Researcher: The target is a DUF559 domain-containing protein from Nitrospirales, possibly just one domain of it: MTGPEKQLWLKLRARQFQGLKFRRQHGIGPYIVDFYCPERLLVLEIDGDSHADAEHILKDQERDHYLHSLGLHVVRYQNHDVMQNLDGVLEDLLNHIAAGSPSNRTQEDSTSPSPSLRRRGKES

The starting design is a 63-residue minibinder: GPPPTPEELEDIEDVKREMHELLAEGDKAAARQVAEELIKLYKFRPETTRILRRYVDEVLAAQ

Co-folded model of the target and the binder:
């Protein structure tokens, strides 16, 4: 586990963050994600500082597409931000947990469209 | 008191694994801290905290 992953884990472990359970290095299909919160269908990824070429960008897009197809919400943070601004990372994570709450989205506005399955009727 | 739920038992097992990893790294203080945070979370769940406290006492005494 890298230094940034360890720093974030120290804040997430043992349900310390909003009473939510996070798992480390959790396997989802062909991928191993850095952190996973089943209660919010949330995946947390800590990216390294080098990711400049198009091949890496395409692989990240494929990974994200797969995870989204399973209903998972993917949030990414940079190593630098975790090491230099952990409080800001945790504050931003709170926003994603609130956005993942059905009550917040449904209550707040019409900009949270219903999943297409519900609008299109039952899937065969 | 009521017995631990399956969720509470899973939390205990996760803390045991975390403690094992921290103790293997020589960080006895961090191993104690992770257990105490879960004990604090479950302060109104005496059967759950009893299981965890017993484990913590046994494991740390063996160090």

How does it sit on the target?

Modeller: The helical binder has no dependable placement, so its residues cannot be assigned partners. Every structure and outcome here is a computed prediction, with no assay behind it.

Researcher: Take E10D, D14R and R17L together, all in the binder's first helix. What happens?

Modeller: This mutant ranks worse than the start and also lacks a reliable placement. It shortens one acid, reverses the charge of another and trades arginine for leucine, but no contacts are available to explain the result.

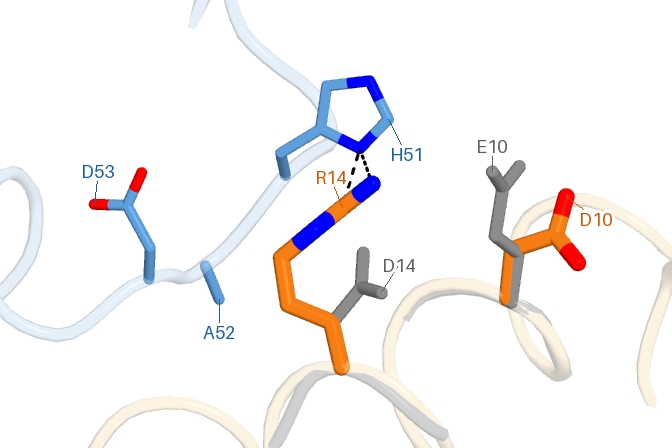
D14R and E10D near target His51, Ala52 and Asp53, with the old binder laid onto the new pose; in close-ups, old side chains are gray, new ones orange and target residues blue. Only one of the repeated predictions is pictured each time, with dashes for its possible hydrogen bonds; the text counts only contacts that most of the models share.

Researcher: What about D14L and E21S in the first helix, with L38K in the second?

Modeller: Against the start, it ranks worse. Two acids go and a hydrophobic residue becomes charged, while the binder's position stays uncertain. No single substitution can be blamed.

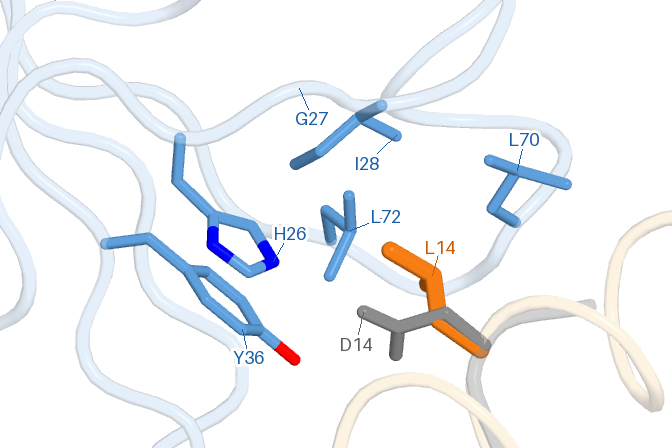
D14L near target His26, Gly27, Ile28, Tyr36, Leu70 and Leu72, with the old binder laid onto the new pose.

Researcher: Suppose the first helix takes E10D, D11I and E18G.

Modeller: That ranks worse too, with the pose still unresolved. Glycine tends to loosen a helix and isoleucine removes a charge, though neither is shown to be the cause.

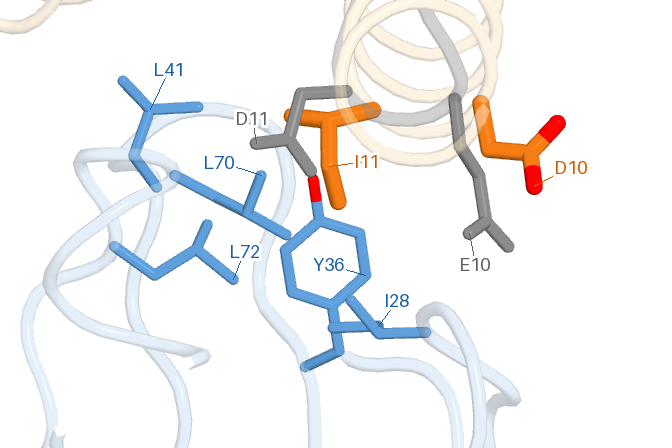
D11I and E10D near target Ile28, Tyr36, Leu41, Leu70 and Leu72, with the old binder laid onto the new pose.

Researcher: And E21K and E25P in the first helix, plus E37P in the second?

Modeller: The mutant ranks worse and finds no convincing site. Proline lacks the backbone NH that helical hydrogen bonding uses, so the two prolines may disturb the fold. The start remains the current lead.

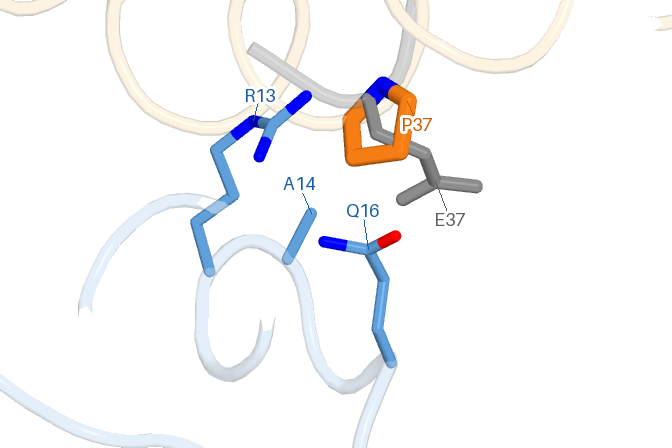
E37P near target Arg13, Ala14 and Gln16, with the old binder laid onto the new pose.

Researcher: How about E21N in the first helix, L41Y in the second and F44A in the following loop, again at positions with no known partners?

Modeller: This one ranks far better and becomes the current lead, with all three substitutions carried forward. It has a defined pose. Binder Tyr41 lies against Arg15 and Gly19 in a target loop and hydrogen bonds to the Gly19 backbone. Binder Asn21 only grazes target Arg24, and Ala44 makes no lasting contact.

Tyrosine plausibly suits the site because glycine leaves room for a ring and exposes backbone to a hydroxyl. Still, the gain belongs to the trio, since the other two could act indirectly.

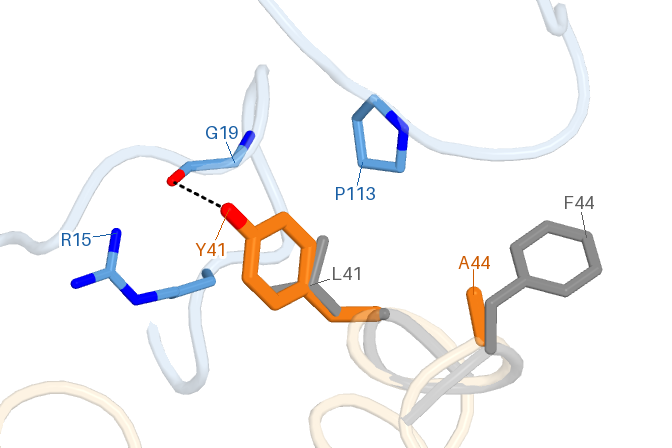
L41Y and F44A near target Arg15, Gly19 and Pro113, with the old binder laid onto the new pose.

Researcher: Binder Leu22, in the first helix, just brushes target Arg13. What does L22E do?

Modeller: It ranks better, and Glu22 joins the current lead. The glutamate forms a salt bridge with target Arg13, while binder Gln33 loses its hydrogen bond to that arginine. A charged partner probably serves the guanidinium group better than a neutral one, making the exchange worthwhile.

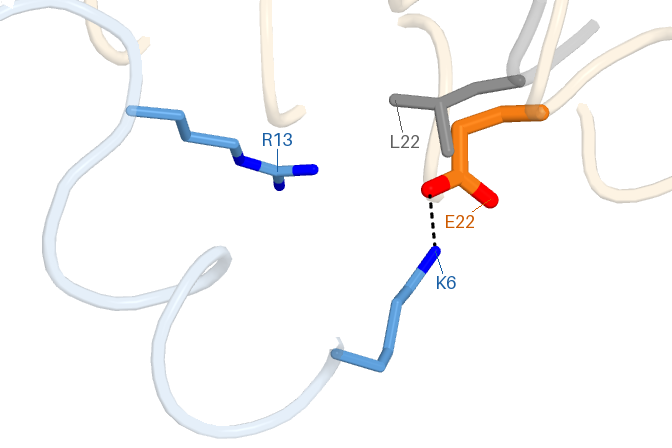
L22E with target Lys6 and Arg13.

Researcher: Binder Glu10 makes a salt bridge with target Lys21. In the second helix, Glu37 rests against target Gln16 and Tyr42 lightly meets target Arg15. What if we combine E10I, E37L and Y42K?

Modeller: The combination ranks far worse than the current lead, and the pose becomes unreliable. Isoleucine cannot keep the salt bridge, leucine replaces a polar neighbour of Gln16, and lysine adds positive charge near Arg15. Each could be costly on so basic a surface, but their effects cannot be separated.

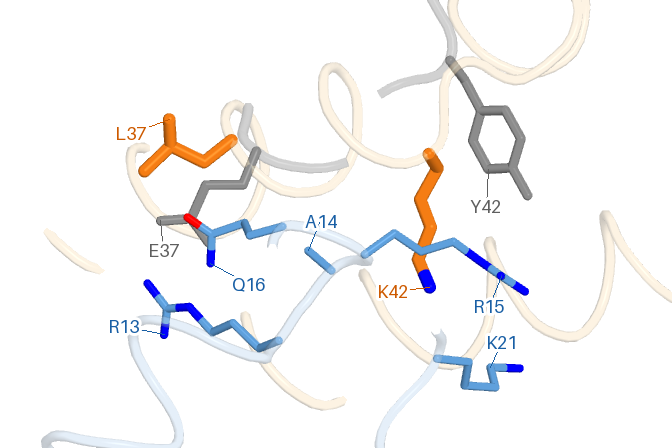
E37L and Y42K near target Arg13, Ala14, Arg15, Gln16 and Lys21, with the mutant laid onto the earlier design's pose.

Researcher: Binder Glu18, in the first helix, lies against target Trp9, hydrogen bonds to it and forms a salt bridge with target Arg24. How does E18F fare?

Modeller: Phenylalanine ranks worse, so Glu18 stays. The ring does nestle against target Trp9 and Arg13, but both the hydrogen bond and the salt bridge disappear. Aromatic packing apparently fails to repay the loss of a carboxylate that serves two partners.

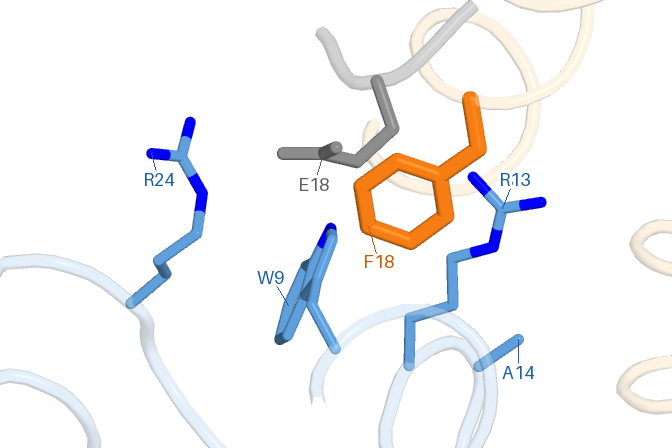
E18F with target Trp9, Arg13, Ala14 and Arg24.

Researcher: Consider N21P, L38F and Y41F. Binder Asn21 skims target Arg24, Leu38 sits against target Ala14, and Tyr41 covers target Arg15 and Gly19.

Modeller: Together they rank far worse, leaving no trustworthy placement. Proline may distort the first helix, phenylalanine may crowd Ala14, and position 41 loses its hydroxyl. With all three changed, this does not establish that the hydroxyl is required.

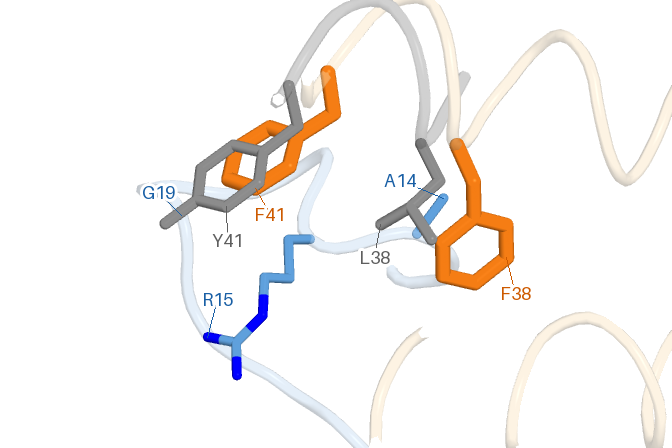
Y41F and L38F with target Ala14, Arg15 and Gly19.

Researcher: Binder Val15 also touches target Ala14, from the first helix. What comes of V15W alone?

Modeller: It ranks far worse, and the binder's position is no longer clear. The likely reason is size: binder Val15 and Leu38 both meet this alanine, and an indole may not fit there without pushing the surfaces apart.

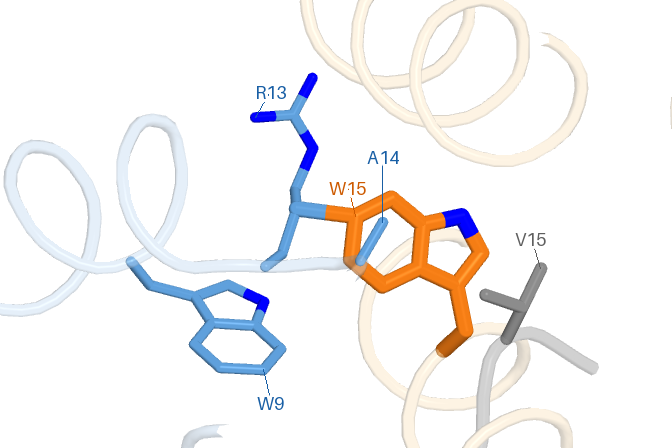
V15W with target Trp9, Arg13 and Ala14.

Researcher: In the binder's second helix, Gln33 is at the fringe of target Arg13, Val34 presses against that arginine, and Tyr41 meets target Arg15 and Gly19. What about Q33E, V34L and Y41H?

Modeller: The mutant ranks far worse, although many contacts survive. Leu34 still meets Arg13 and His41 still meets Arg15 and Gly19, while Glu33 finds no steady partner. Elsewhere, binder Glu22 gains packing against Arg13, but Glu18 loses its salt bridge to target Arg24 and Leu38 leaves target Ala14. The altered side chains may shift how the helices sit, at a cost to positions that were never changed.

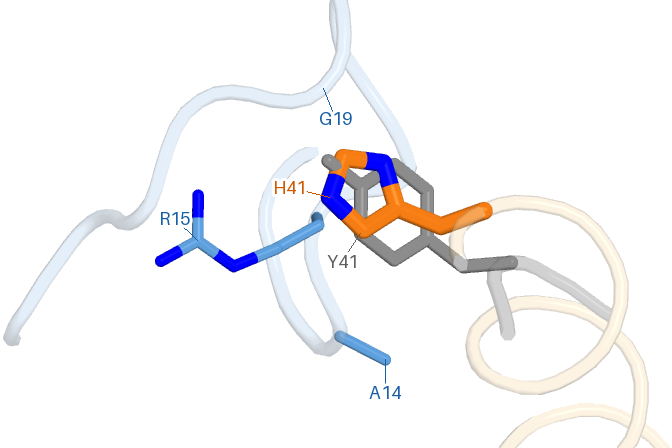
Y41H with target Ala14, Arg15 and Gly19.

Researcher: Now E22L, Y41L and R53K. Binder Glu22 pairs with target Arg13, Tyr41 lies on the target's Arg15 and Gly19, and Arg53, in the third helix, has no consistent target contact.

Modeller: This ranks far worse and loses the defined pose. Restoring both starting leucines removes a salt bridge and the aromatic ring, which seems a likelier explanation than the conservative R53K. The pose first appeared with Leu22 present, so suspicion falls more on Y41L, though it is not isolated.

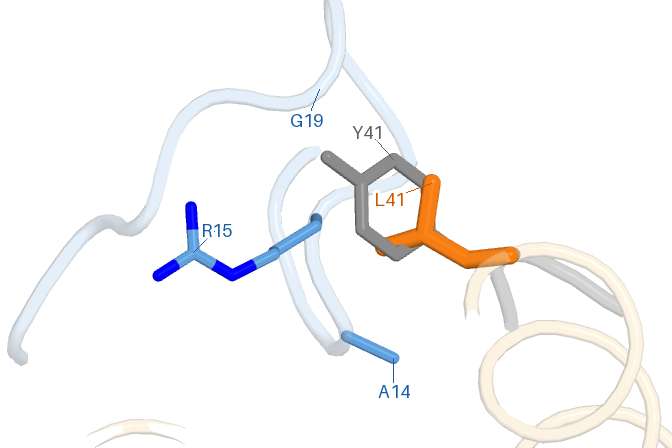
Y41L with target Ala14, Arg15 and Gly19.

Researcher: What does Y41P do by itself, at that same contact with target Arg15 and Gly19?

Modeller: On its own it ranks far worse, with no credible placement. Proline removes the ring and may also bend the second helix, so either lost packing or backbone strain could be responsible.

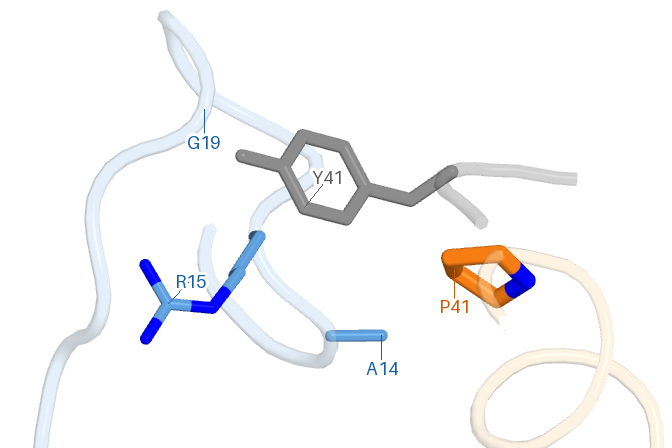
Y41P with target Ala14, Arg15 and Gly19.

Researcher: Binder Val34 rests on target Arg13. How does V34D compare with the current lead?

Modeller: Aspartate ranks far worse, and the pose gives way to uncertainty. An acid beside arginine sounds attractive, but valine probably offers nonpolar support for the arginine's long side chain. Aspartate may be costly to bury there, is a poor helix former, and adds charge where binder Glu22 already supplies it.

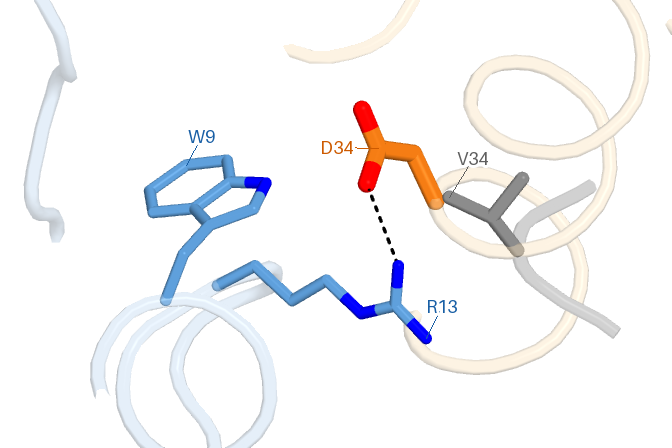
V34D with target Trp9 and Arg13.

Researcher: Take E10K, E37P and L38M, where the binder's old residues pair with target Lys21, touch Gln16 and touch Ala14, respectively.

Modeller: That set ranks far worse, and the binder cannot be placed with confidence. Lysine turns an attractive charge pair into a potentially repulsive one, proline threatens the second helix, and methionine reshapes a hydrophobic contact. Their individual shares are unknown.

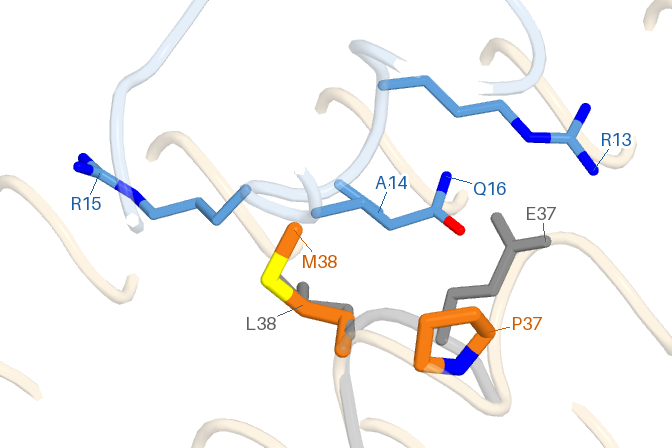
E37P and L38M near target Arg13, Ala14, Arg15 and Gln16, with the mutant laid onto the earlier design's pose.

Researcher: And Q33A, given binder Gln33's glancing contact with target Arg13?

Modeller: It ranks about the same, so the current lead keeps Gln33. Alanine has no persistent contact with the target. With Glu22 engaging Arg13, the glutamine appears to contribute little.

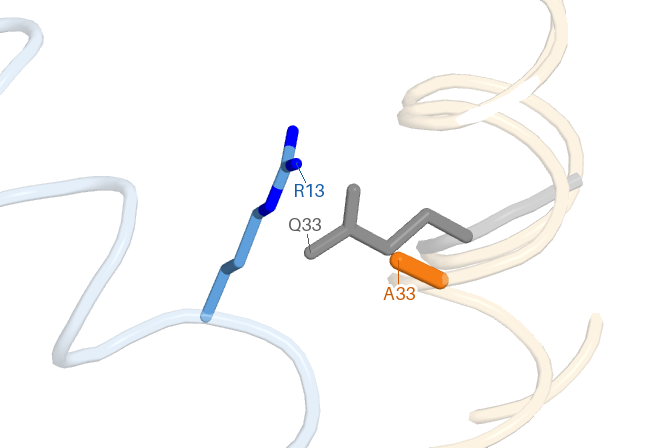
Q33A with target Arg13.

Researcher: Binder Tyr42 makes only a faint contact with target Arg15. What happens with Y42R?

Modeller: The mutant ranks far worse and has no settled pose. So small a contact does not explain so large a drop. Repulsion from Arg15 is plausible, and would fit the earlier mutant containing Y42K, but tyrosine might also support the binder's own fold.

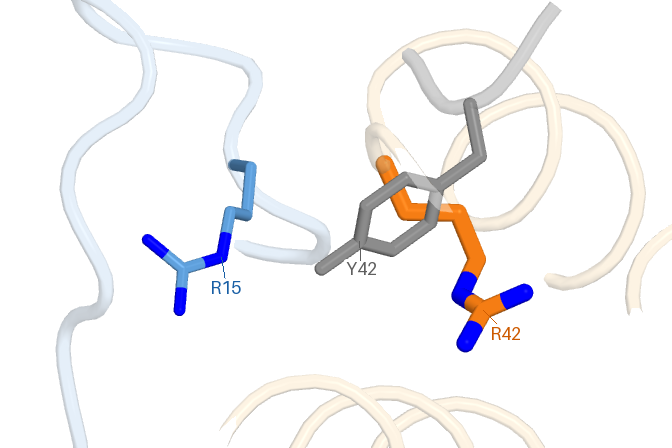
Y42R near target Arg15, with the mutant laid onto the earlier design's pose.

Researcher: Which design comes out best overall?

Modeller: The one carrying E21N, L22E, L41Y and F44A, which ranks far better than the start and has a confidently predicted interface: GPPPTPEELEDIEDVKREMHNELAEGDKAAARQVAEELIKYYKARPETTRILRRYVDEVLAAQ

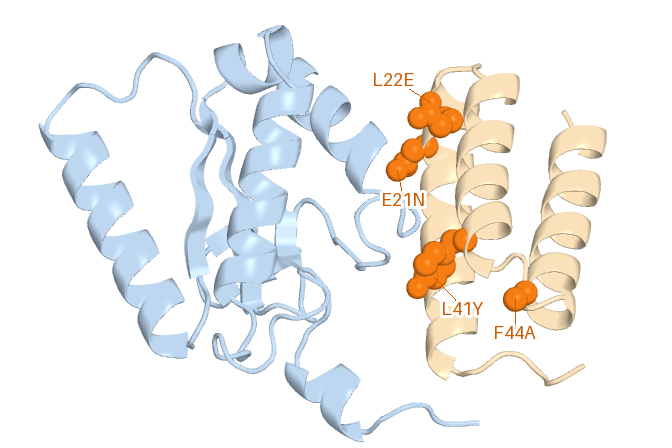
The whole final complex, with the target pale blue, the binder pale orange and side chains that differ from the start as orange spheres.

Researcher: What does this target want from a binder?

Modeller: The predictions favor an acidic first helix facing the target's basic loops. Binder Glu7 pairs with target Arg15, Glu10 with Lys21, Asp11 with both, and Asp14 with Lys21 and Arg23. Glu18 bridges to target Arg24 while engaging Trp9, and Glu22 pairs with Arg13. Substitutions made singly support the acids at 18 and 22, while the others rest mainly on modelled contacts. Glu7 also lies near target Glu39, a possible repulsion.

Alongside those charges, the predictions favor closely fitted packing: binder Val15 and Leu38 at target Ala14, Val34 at Arg13, Glu37 at Gln16, and Tyr41 across Arg15 and Gly19. Tyr42 is worth keeping despite its light contact, whereas position 33 tolerates alanine.

They disfavor a bulky residue at 15, phenylalanine at 18, aspartate at 34, positive charge at 42 and prolines in the contacting helices. Negative charge appears to help where it can reach a basic side chain without displacing nonpolar packing.